# Fitting a minibinder to a Thermoleophilum album thioredoxin-like protein

This site asks a binder to satisfy several kinds of chemistry at once: exposed aromatic rings and prolines, loops carrying both acidic and basic side chains, and backbone groups available for hydrogen bonding. The target is a thiol-disulfide isomerase or thioredoxin from Thermoleophilum album, and the binder has 64 residues. All structures and outcomes here are computed, and none has been confirmed by experiment.

Target sequence: MGDGRFLNRAPSGARIALVVALTVSLSACGAGQRDATRPVPRIQQAPPPLARLYAQPSTLRPADEKSLQRTLQGLRGYPVVVNKWASWCGPCRAEFPLLREAALRLGRRVAFVGLNSEDASGPARSFLREEPVPYPSLRDGDGALARSLGIERVFPATVFFDRRGRRTHVKYGPYRTLAELLSDVERYAL

Starting binder: MRRRITYTEAELRQQARAEMRRNPDGPFARRVRSGRPTQADLDAFLRFLQRLLREEGIDVRVER

Predicted starting complex, target first:
């Protein structure tokens, strides 16, 4: 009663073919690993309030208006750059490398914070794995935080705060070059 | 000068869906009966977005 089942498995040929198939499959599937394994960059040697901000980089943090205000209050003494993004927003995704580089250059002097707005958590986390940044993002699923900052309807938008917590500028739309972004940080944050 | 935001058609569709979620009783959401914008709905949404953002100095375009 069990003898036909053993012959159907063809174990001798299947073992050799299985090893070859596993090798080919691993080679063929390696492309997905390249896309998913980018290391998370880190801002080192930041002053204590900024080091606390960057303790869990490239993450989505739960947030509401109270926690947004506590975050901004705790960053008093430092300029703040808040970048609103969504995983479905192509211009947002396209500017992310510029924000990553600016944060790596200036994050010891300027607080960088993302605002993940009107987005689903799964796709947002997937994007942060694909395009890691050295700073956290606040979760803004219903857009209430973006509304409180006056940037509800435009993706992307970047809001600048000075050391005293005053809003100094809003950039509507994407940065297209690092020089453009660094110039705005210099002008409106530093 | 005007700043420009350029979306693909797929990205404009996602923006249109975000507007429907944001304002479910708004004029665009009421236009789209099934919850799925047609091409004509996306054309109307582009015009709506262009009007909305014109006073902010933002030029909204769609690329192919």
């Amino acid at each position: 009663m069990g003898d036909g089942r053993f012959l159907n498995r063809a174990p001798s040929g299947a073992r050799i073919a299985l090893v070859v198939a596993l090798t080919v499959s691993l080679s063929a599937c390696g492309a997905g690993q390249r896309d998913a394994t980018r290391p998370v960059p880190r801002i080192q040697q930041a002053p204590p309030p900024l080091a606390r901000l960057y303790a869990q980089p490239s993450t989505l943090r739960p947030a509401d208006e109270k926690s947004l205000q506590r975050t901004l209050q705790g960053l008093r003494g430092y300029p703040v750059v808040v970048n609103k993004w969504a995983s479905w927003c192509g211009p947002c995704r396209a500017e992310f490398p510029l924000l990553r580089e600016a944060a790596l250059r200036l994050g010891r002097r300027v607080a960088f914070v993302g605002l993940n707005s009107e987005d689903a958590s799964g796709p947002a986390r997937s994007f942060l794995r694909e395009e890691p940044v050295p700073y956290p993002s606040l979760r803004d699923g219903d857009g209430a935080l973006a509304r409180s900052l006056g940037i509800e309807r435009v993706f992307p938008a970047t809001v600048f705060f000075d050391r005293r917590g005053r809003r100094t500028h809003v950039k509507y739309g994407p940065y297209r070059t690092l020089a453009e972004l660094l110039s705005d940080v210099e002008r409106y944050a530093l | 000068m005007r700043r420009r935001i350029t979306y693909t058609e797929a990205e404009l569709r996602q923006q249109a869906r975000a507007e429907m979620r944001r304002n479910p009783d708004g004029p665009f959401a009421r236009r789209v009966r099934s919850g799925r914008p047609t091409q004509a709905d996306l054309d109307a949404f582009l015009r709506f977005l262009q009007r909305l953002l014109r006073e902010e100095g933002i030029d909204v375009r769609v690329e192919r």

Each mutant is compared with the parent, the best design up to that point.

## 1. R22F

Binder Arg22 lies in the first helix and has no assignable contacts, because the starting design cannot be placed reliably on the target. Once R22F is made, the predicted interaction weakens. The mutant's placement is also uncertain, so no contact explains the loss.

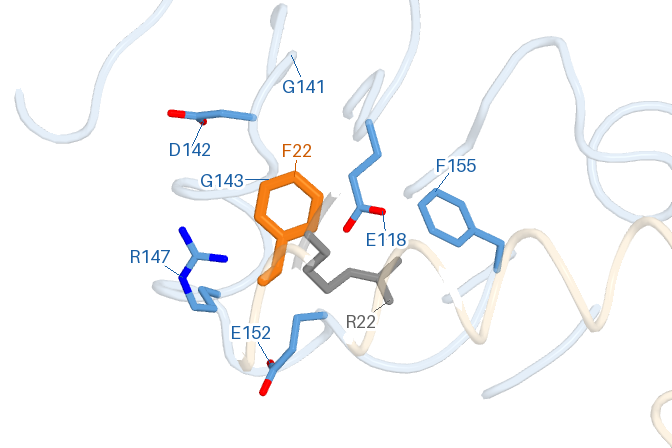
R22F near target Glu118, Glu152 and Phe155, with the old side chain gray, the new one orange and target residues blue. Only one of the repeated predictions is pictured each time, with dashes for its possible hydrogen bonds; the text goes by what most predictions agree on, which may be fewer bonds.

## 2. E19D

This edit shortens binder Glu19, another first-helix residue whose partners are unknown at this stage. With E19D, the binder likely ranks below the parent. Neither design docks convincingly, leaving the cause open.

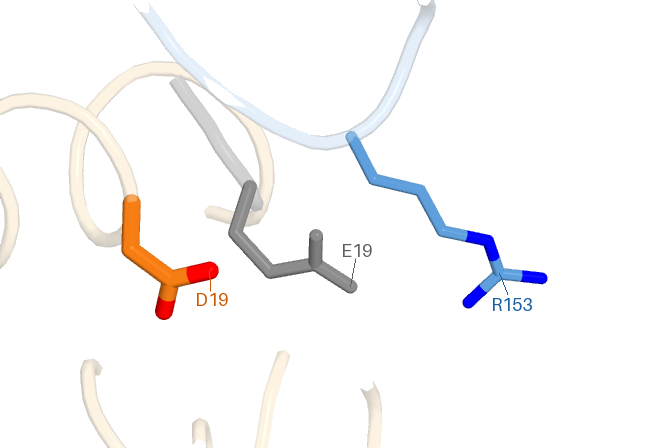
E19D beside target Arg153.

## 3. Q14V

Binder Gln14, also in the first helix and without defined contacts, becomes a small hydrophobic residue. Under Q14V, predicted affinity moves upward. A credible binding pose emerges, with Val14 against target Cys89 and Pro91. This largely nonpolar patch probably suits valine better than a flexible amide. The mutant becomes the parent.

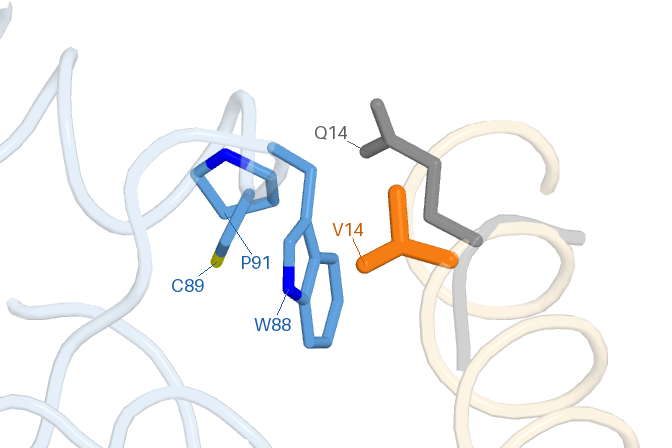
Q14V with target Trp88, Cys89 and Pro91, the old binder superimposed on the new pose.

## 4. I5R

Binder Ile5, in the first strand, rests against target Tyr172. Introducing I5R sharply decreases predicted affinity. The binder no longer has a dependable placement. A long, charged side chain seems a poor substitute for compact hydrophobic contact with the ring.

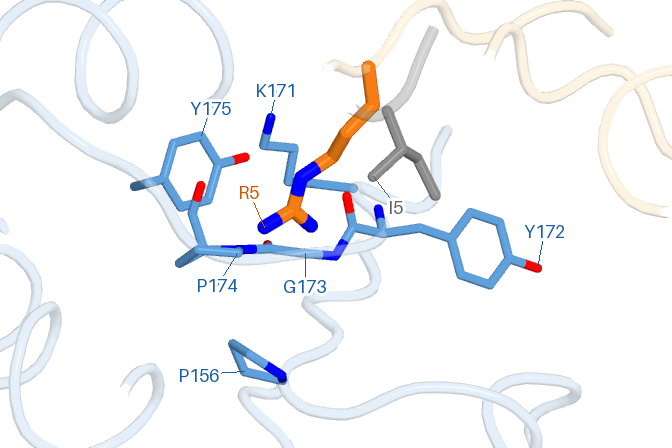
I5R near target Lys171, Tyr172 and Pro174, the mutant superimposed on the parent's pose.

## 5. R22K

In the current parent, binder Arg22 forms a salt bridge with target Glu118 and a hydrogen bond to the Glu152 backbone, while lying near the like-charged Lys84. R22K leaves predicted affinity diminished, and the pose becomes uncertain. Lysine keeps the charge, so arginine's reach and broad hydrogen-bonding group may be what count. Phenylalanine, tried earlier, also lacks that group.

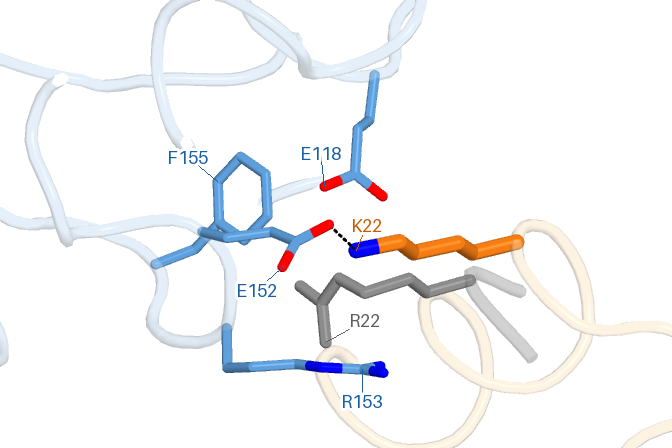
R22K with target Glu118, Glu152, Arg153 and Phe155.

## 6. R3Q

Binder Arg3, in the first strand, lies against target His169 and hydrogen-bonds to the Val170 backbone. With R3Q, modelled binding improves. Gln3 gives up the histidine contact but bonds to the backbone of both Val170 and Tyr172. An amide can donate and accept hydrogen bonds, which plausibly suits this target strand. The edit is carried forward alongside Q14V.

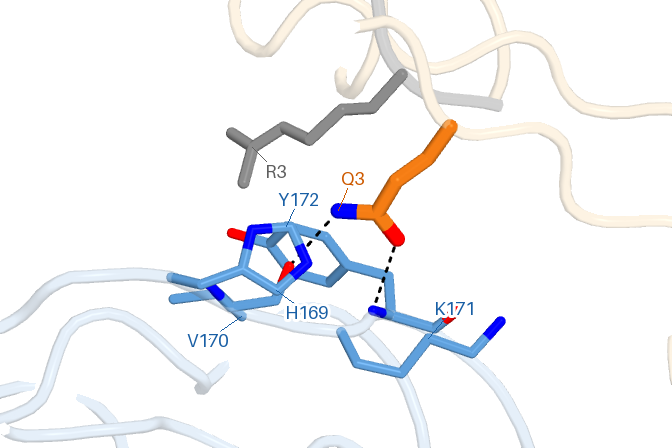
R3Q along target His169, Val170, Lys171 and Tyr172.

## 7. E11D

Binder Glu11, in the first helix, touches target Pro91 and forms a salt bridge with Arg176. Once E11D is made, the predicted interaction is essentially preserved. Asp11 keeps both contacts, suggesting that either acid can reach. Elsewhere, binder Glu19 pairs with target Arg153, while binder Arg22 meets Glu152 and approaches the like-charged Arg153. The parent keeps Glu11.

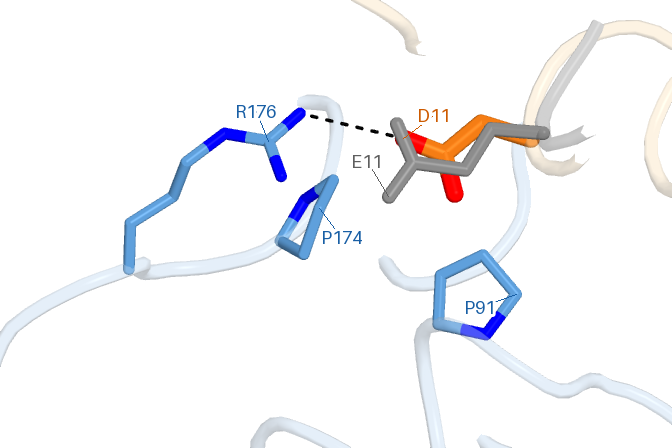
E11D with target Pro91, Pro174 and Arg176.

## 8. V14I

Binder Val14 now nestles against target Trp88, Cys89 and Pro91. With V14I, the binder likely ranks alongside the parent. Isoleucine touches the same residues, so the patch appears to accept an extra carbon without rewarding it. Valine stays.

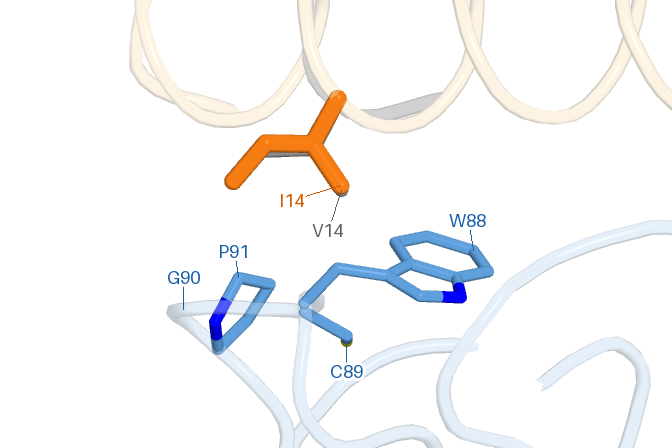
V14I against target Trp88, Cys89, Gly90 and Pro91.

## 9. A18G

Binder Ala18, in the first helix, sits against target Trp88 and Phe155. Under A18G, predicted affinity moves downward. Gly18 only grazes Trp88 and Glu118, and a new hydrogen bond from binder Arg17 to the Trp88 backbone does not compensate. Removing the methyl group probably leaves a gap beside the rings and may loosen the helix.

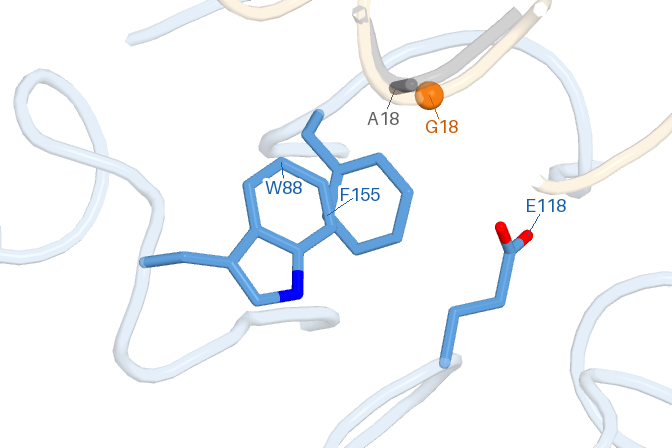
A18G with target Trp88, Glu118 and Phe155.

## 10. L53I

Binder Leu53, in the third helix, contacts target Arg153 and Tyr172. Introducing L53I decreases predicted affinity. Ile53 loses the tyrosine and only brushes Arg153. Since the two side chains are similarly hydrophobic, shape is the likely issue: isoleucine branches closer to the backbone.

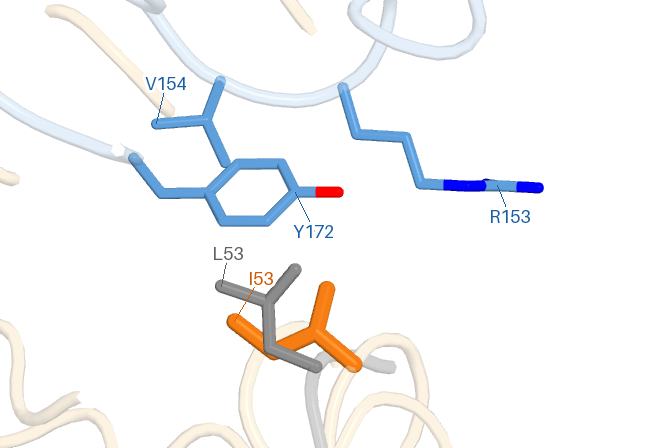
L53I with target Arg153, Val154 and Tyr172.

## 11. E56P

Binder Glu56, in the third helix, leans on target Tyr172. After E56P, predicted affinity is about that of the parent. Pro56 makes no lasting target contact, and binder Arg22 moves near the like-charged target Arg153. The glutamate's contact seems dispensable, but the edit is not adopted.

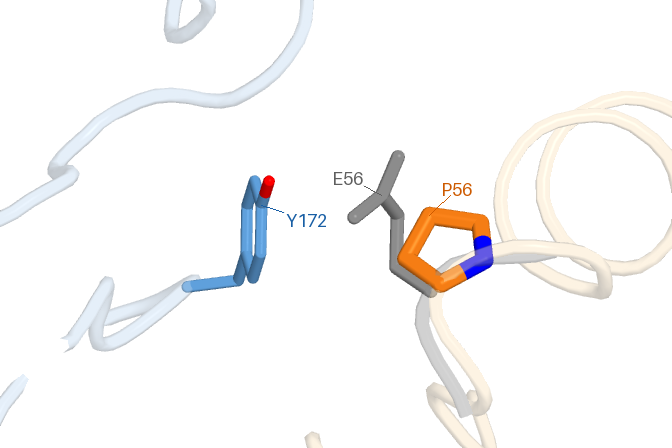
E56P beside target Tyr172.

## 12. E11Y

This edit puts an aromatic ring in place of binder Glu11, the partner of target Pro91 and Arg176. With E11Y, modelled binding suffers badly. Tyr11 lies against Pro91 and Pro174, and binder Arg22 gains contact with Glu152. However, the salt bridge disappears, as does the backbone hydrogen bond between binder Thr6 and target Arg176. Given that aspartate is tolerated, the lost charge is a likely cause, though the ring's bulk may contribute.

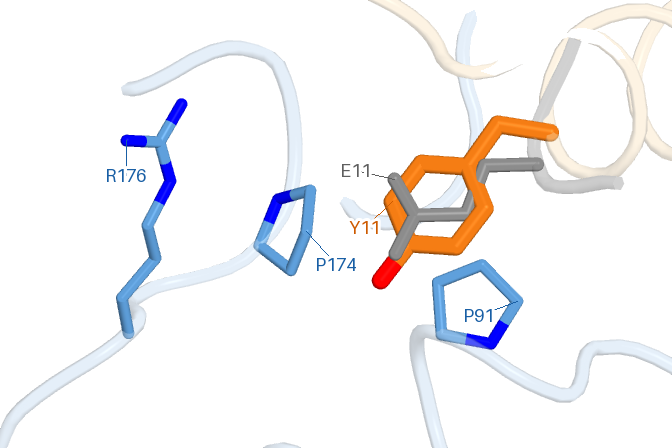
E11Y with target Pro91, Pro174 and Arg176.

## 13. A18V

Valine replaces binder Ala18 against target Trp88 and Phe155. Once A18V is made, the predicted interaction is severely undermined. Val18 touches the same rings, so the contacts alone do not explain the drop. Crowding or valine's poorer fit in a helix could be responsible. Together with the glycine mutant, this suggests a space sized for a methyl group.

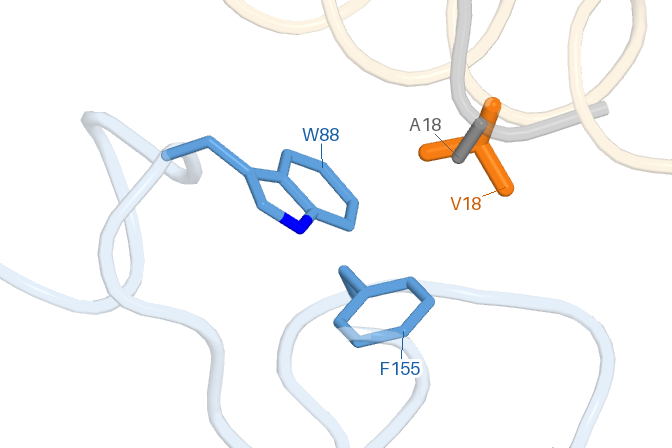
A18V against target Trp88 and Phe155.

## 14. V14R

Arginine replaces binder Val14 on the patch formed by target Trp88, Cys89 and Pro91. With V14R, the binder likely ranks below the parent. Arg14 retains only Trp88, and the pose shifts. Binder Ile5, Tyr7 and Glu11 gain contacts with target Gly173, Phe155 and Gly90, respectively, while binder Gln3, Thr6 and Glu11 lose theirs with Val170, Arg176 and Pro91. As with glutamine, a long polar side chain appears less suitable here than a branched hydrophobic one.

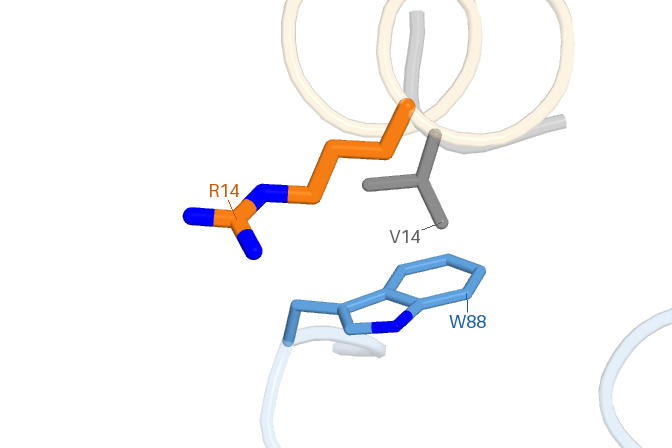
V14R beside target Trp88, the old binder superimposed on the new pose.

## 15. I58Y

Binder Ile58, in the second strand, lies against target Tyr172. Under I58Y, predicted affinity moves downward. Tyr58 keeps that contact and hydrogen-bonds to the Val170 backbone, but binder Gln3 loses its bonds to Val170 and Tyr172. The larger ring seems to displace a better-placed partner from the target strand.

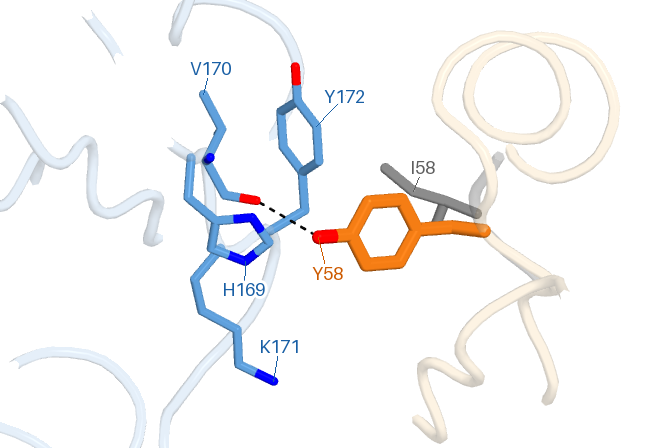
I58Y along target His169, Val170, Lys171 and Tyr172.

## 16. L53K

This edit puts a positive charge at binder Leu53, which touches target Arg153 and Tyr172. Introducing L53K decreases predicted affinity. Lys53 merely skims Glu152, Arg153 and Val154. Binder Glu19 and Arg22 engage Arg153, but Arg22 is then near a like charge and loses its bond to the Glu152 backbone. Both lysine and isoleucine give up Tyr172, suggesting that leucine's fit matters in this parent.

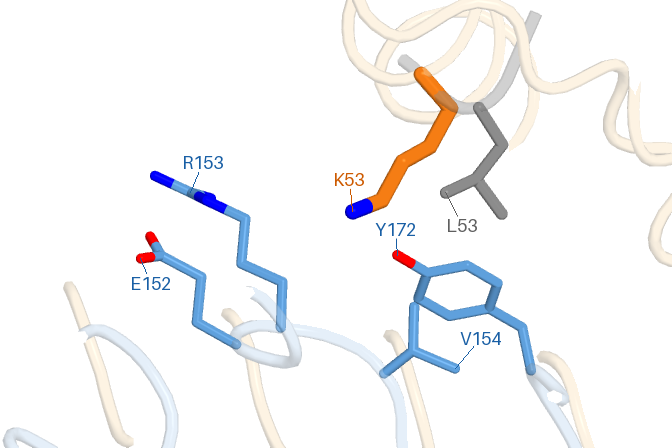
L53K with target Glu152, Arg153, Val154 and Tyr172.

## 17. Q15N

Binder Gln15, in the first helix, touches target Val154 and Phe155 and hydrogen-bonds to the Phe155 backbone. After Q15N, predicted affinity is greatly improved over the parent. Asn15 keeps the hydrogen bond while shedding the other contacts. Binder Gln3 now touches target Lys171, binder Glu19 forms a salt bridge with Arg153, and binder Arg22 rests on Glu152. The shorter amide may let the helix seat more closely. The new salt bridge is unlikely to be the whole explanation, since it also appears with E11D and L53K. This mutant becomes the parent.

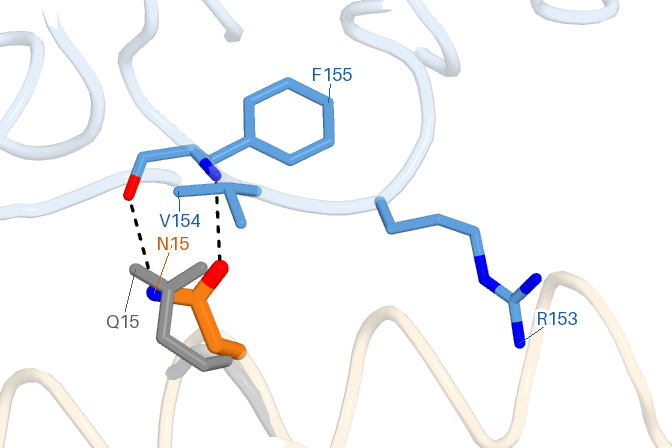
Q15N with target Arg153, Val154 and Phe155.

## 18. L52Y

Binder Leu52, in the third helix, rests on target Arg153. With L52Y, modelled binding is largely unaffected. Tyr52 keeps that contact, while binder Arg22 loses its close packing against target Glu118. The ring offers no evident advantage, and leucine stays.

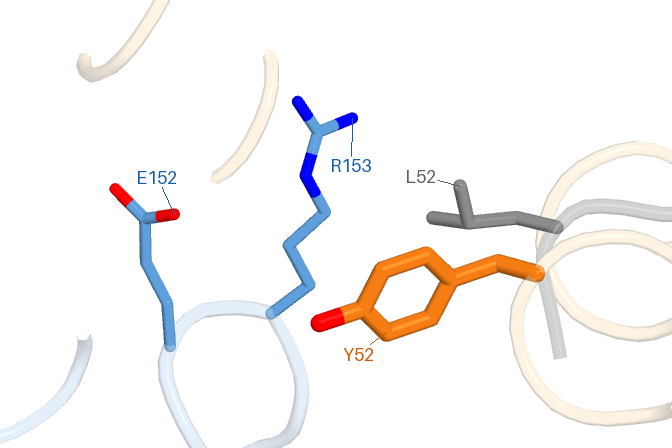
L52Y with target Glu152 and Arg153.

## What this target wants from a binder

The best design carries R3Q + Q14V + Q15N. It has a confidently modelled interface and is predicted to bind far better than the starting design.

Final binder: MRQRITYTEAELRVNARAEMRRNPDGPFARRVRSGRPTQADLDAFLRFLQRLLREEGIDVRVER

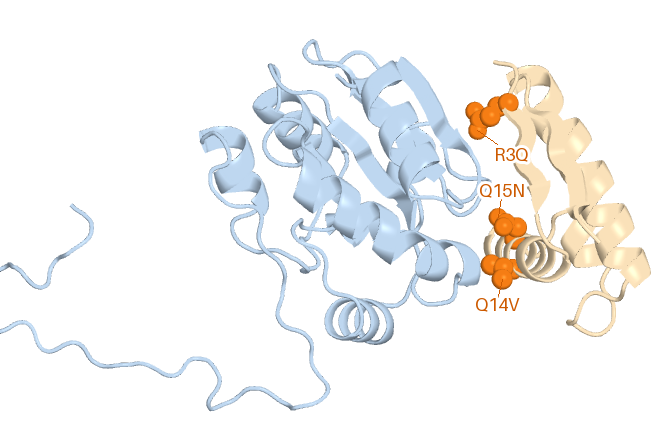
The final complex, with the target pale blue, the binder pale orange and side chains that differ from the start as orange spheres.

The predictions favor a closely fitted first helix. Binder position 14 suits valine or isoleucine against target Trp88, Cys89 and Pro91, position 18 suits alanine against Trp88 and Phe155, and position 15 suits asparagine bonded to the Phe155 backbone. Around these, they favor an acid at 11 for target Arg176 and arginine at 22 for Glu118 and the Glu152 backbone. Binder Glu19 also pairs with target Arg153 in the final model.

Along the target strand, the predictions favor glutamine at binder position 3 for the Val170 and Tyr172 backbone, and isoleucine at 5 and 58 against Tyr172. Leucine is preferred at 53, although its contacts do not persist in the final model. Positions 52 and 56 tolerate the edits tried.

The changes to avoid, on these predictions, are positive charge at binder positions 5, 14 or 53, tyrosine at 11 or 58, and either shrinking or enlarging Ala18. Even conservative edits deserve individual checks, because small differences in length or branching can move predicted binding in either direction.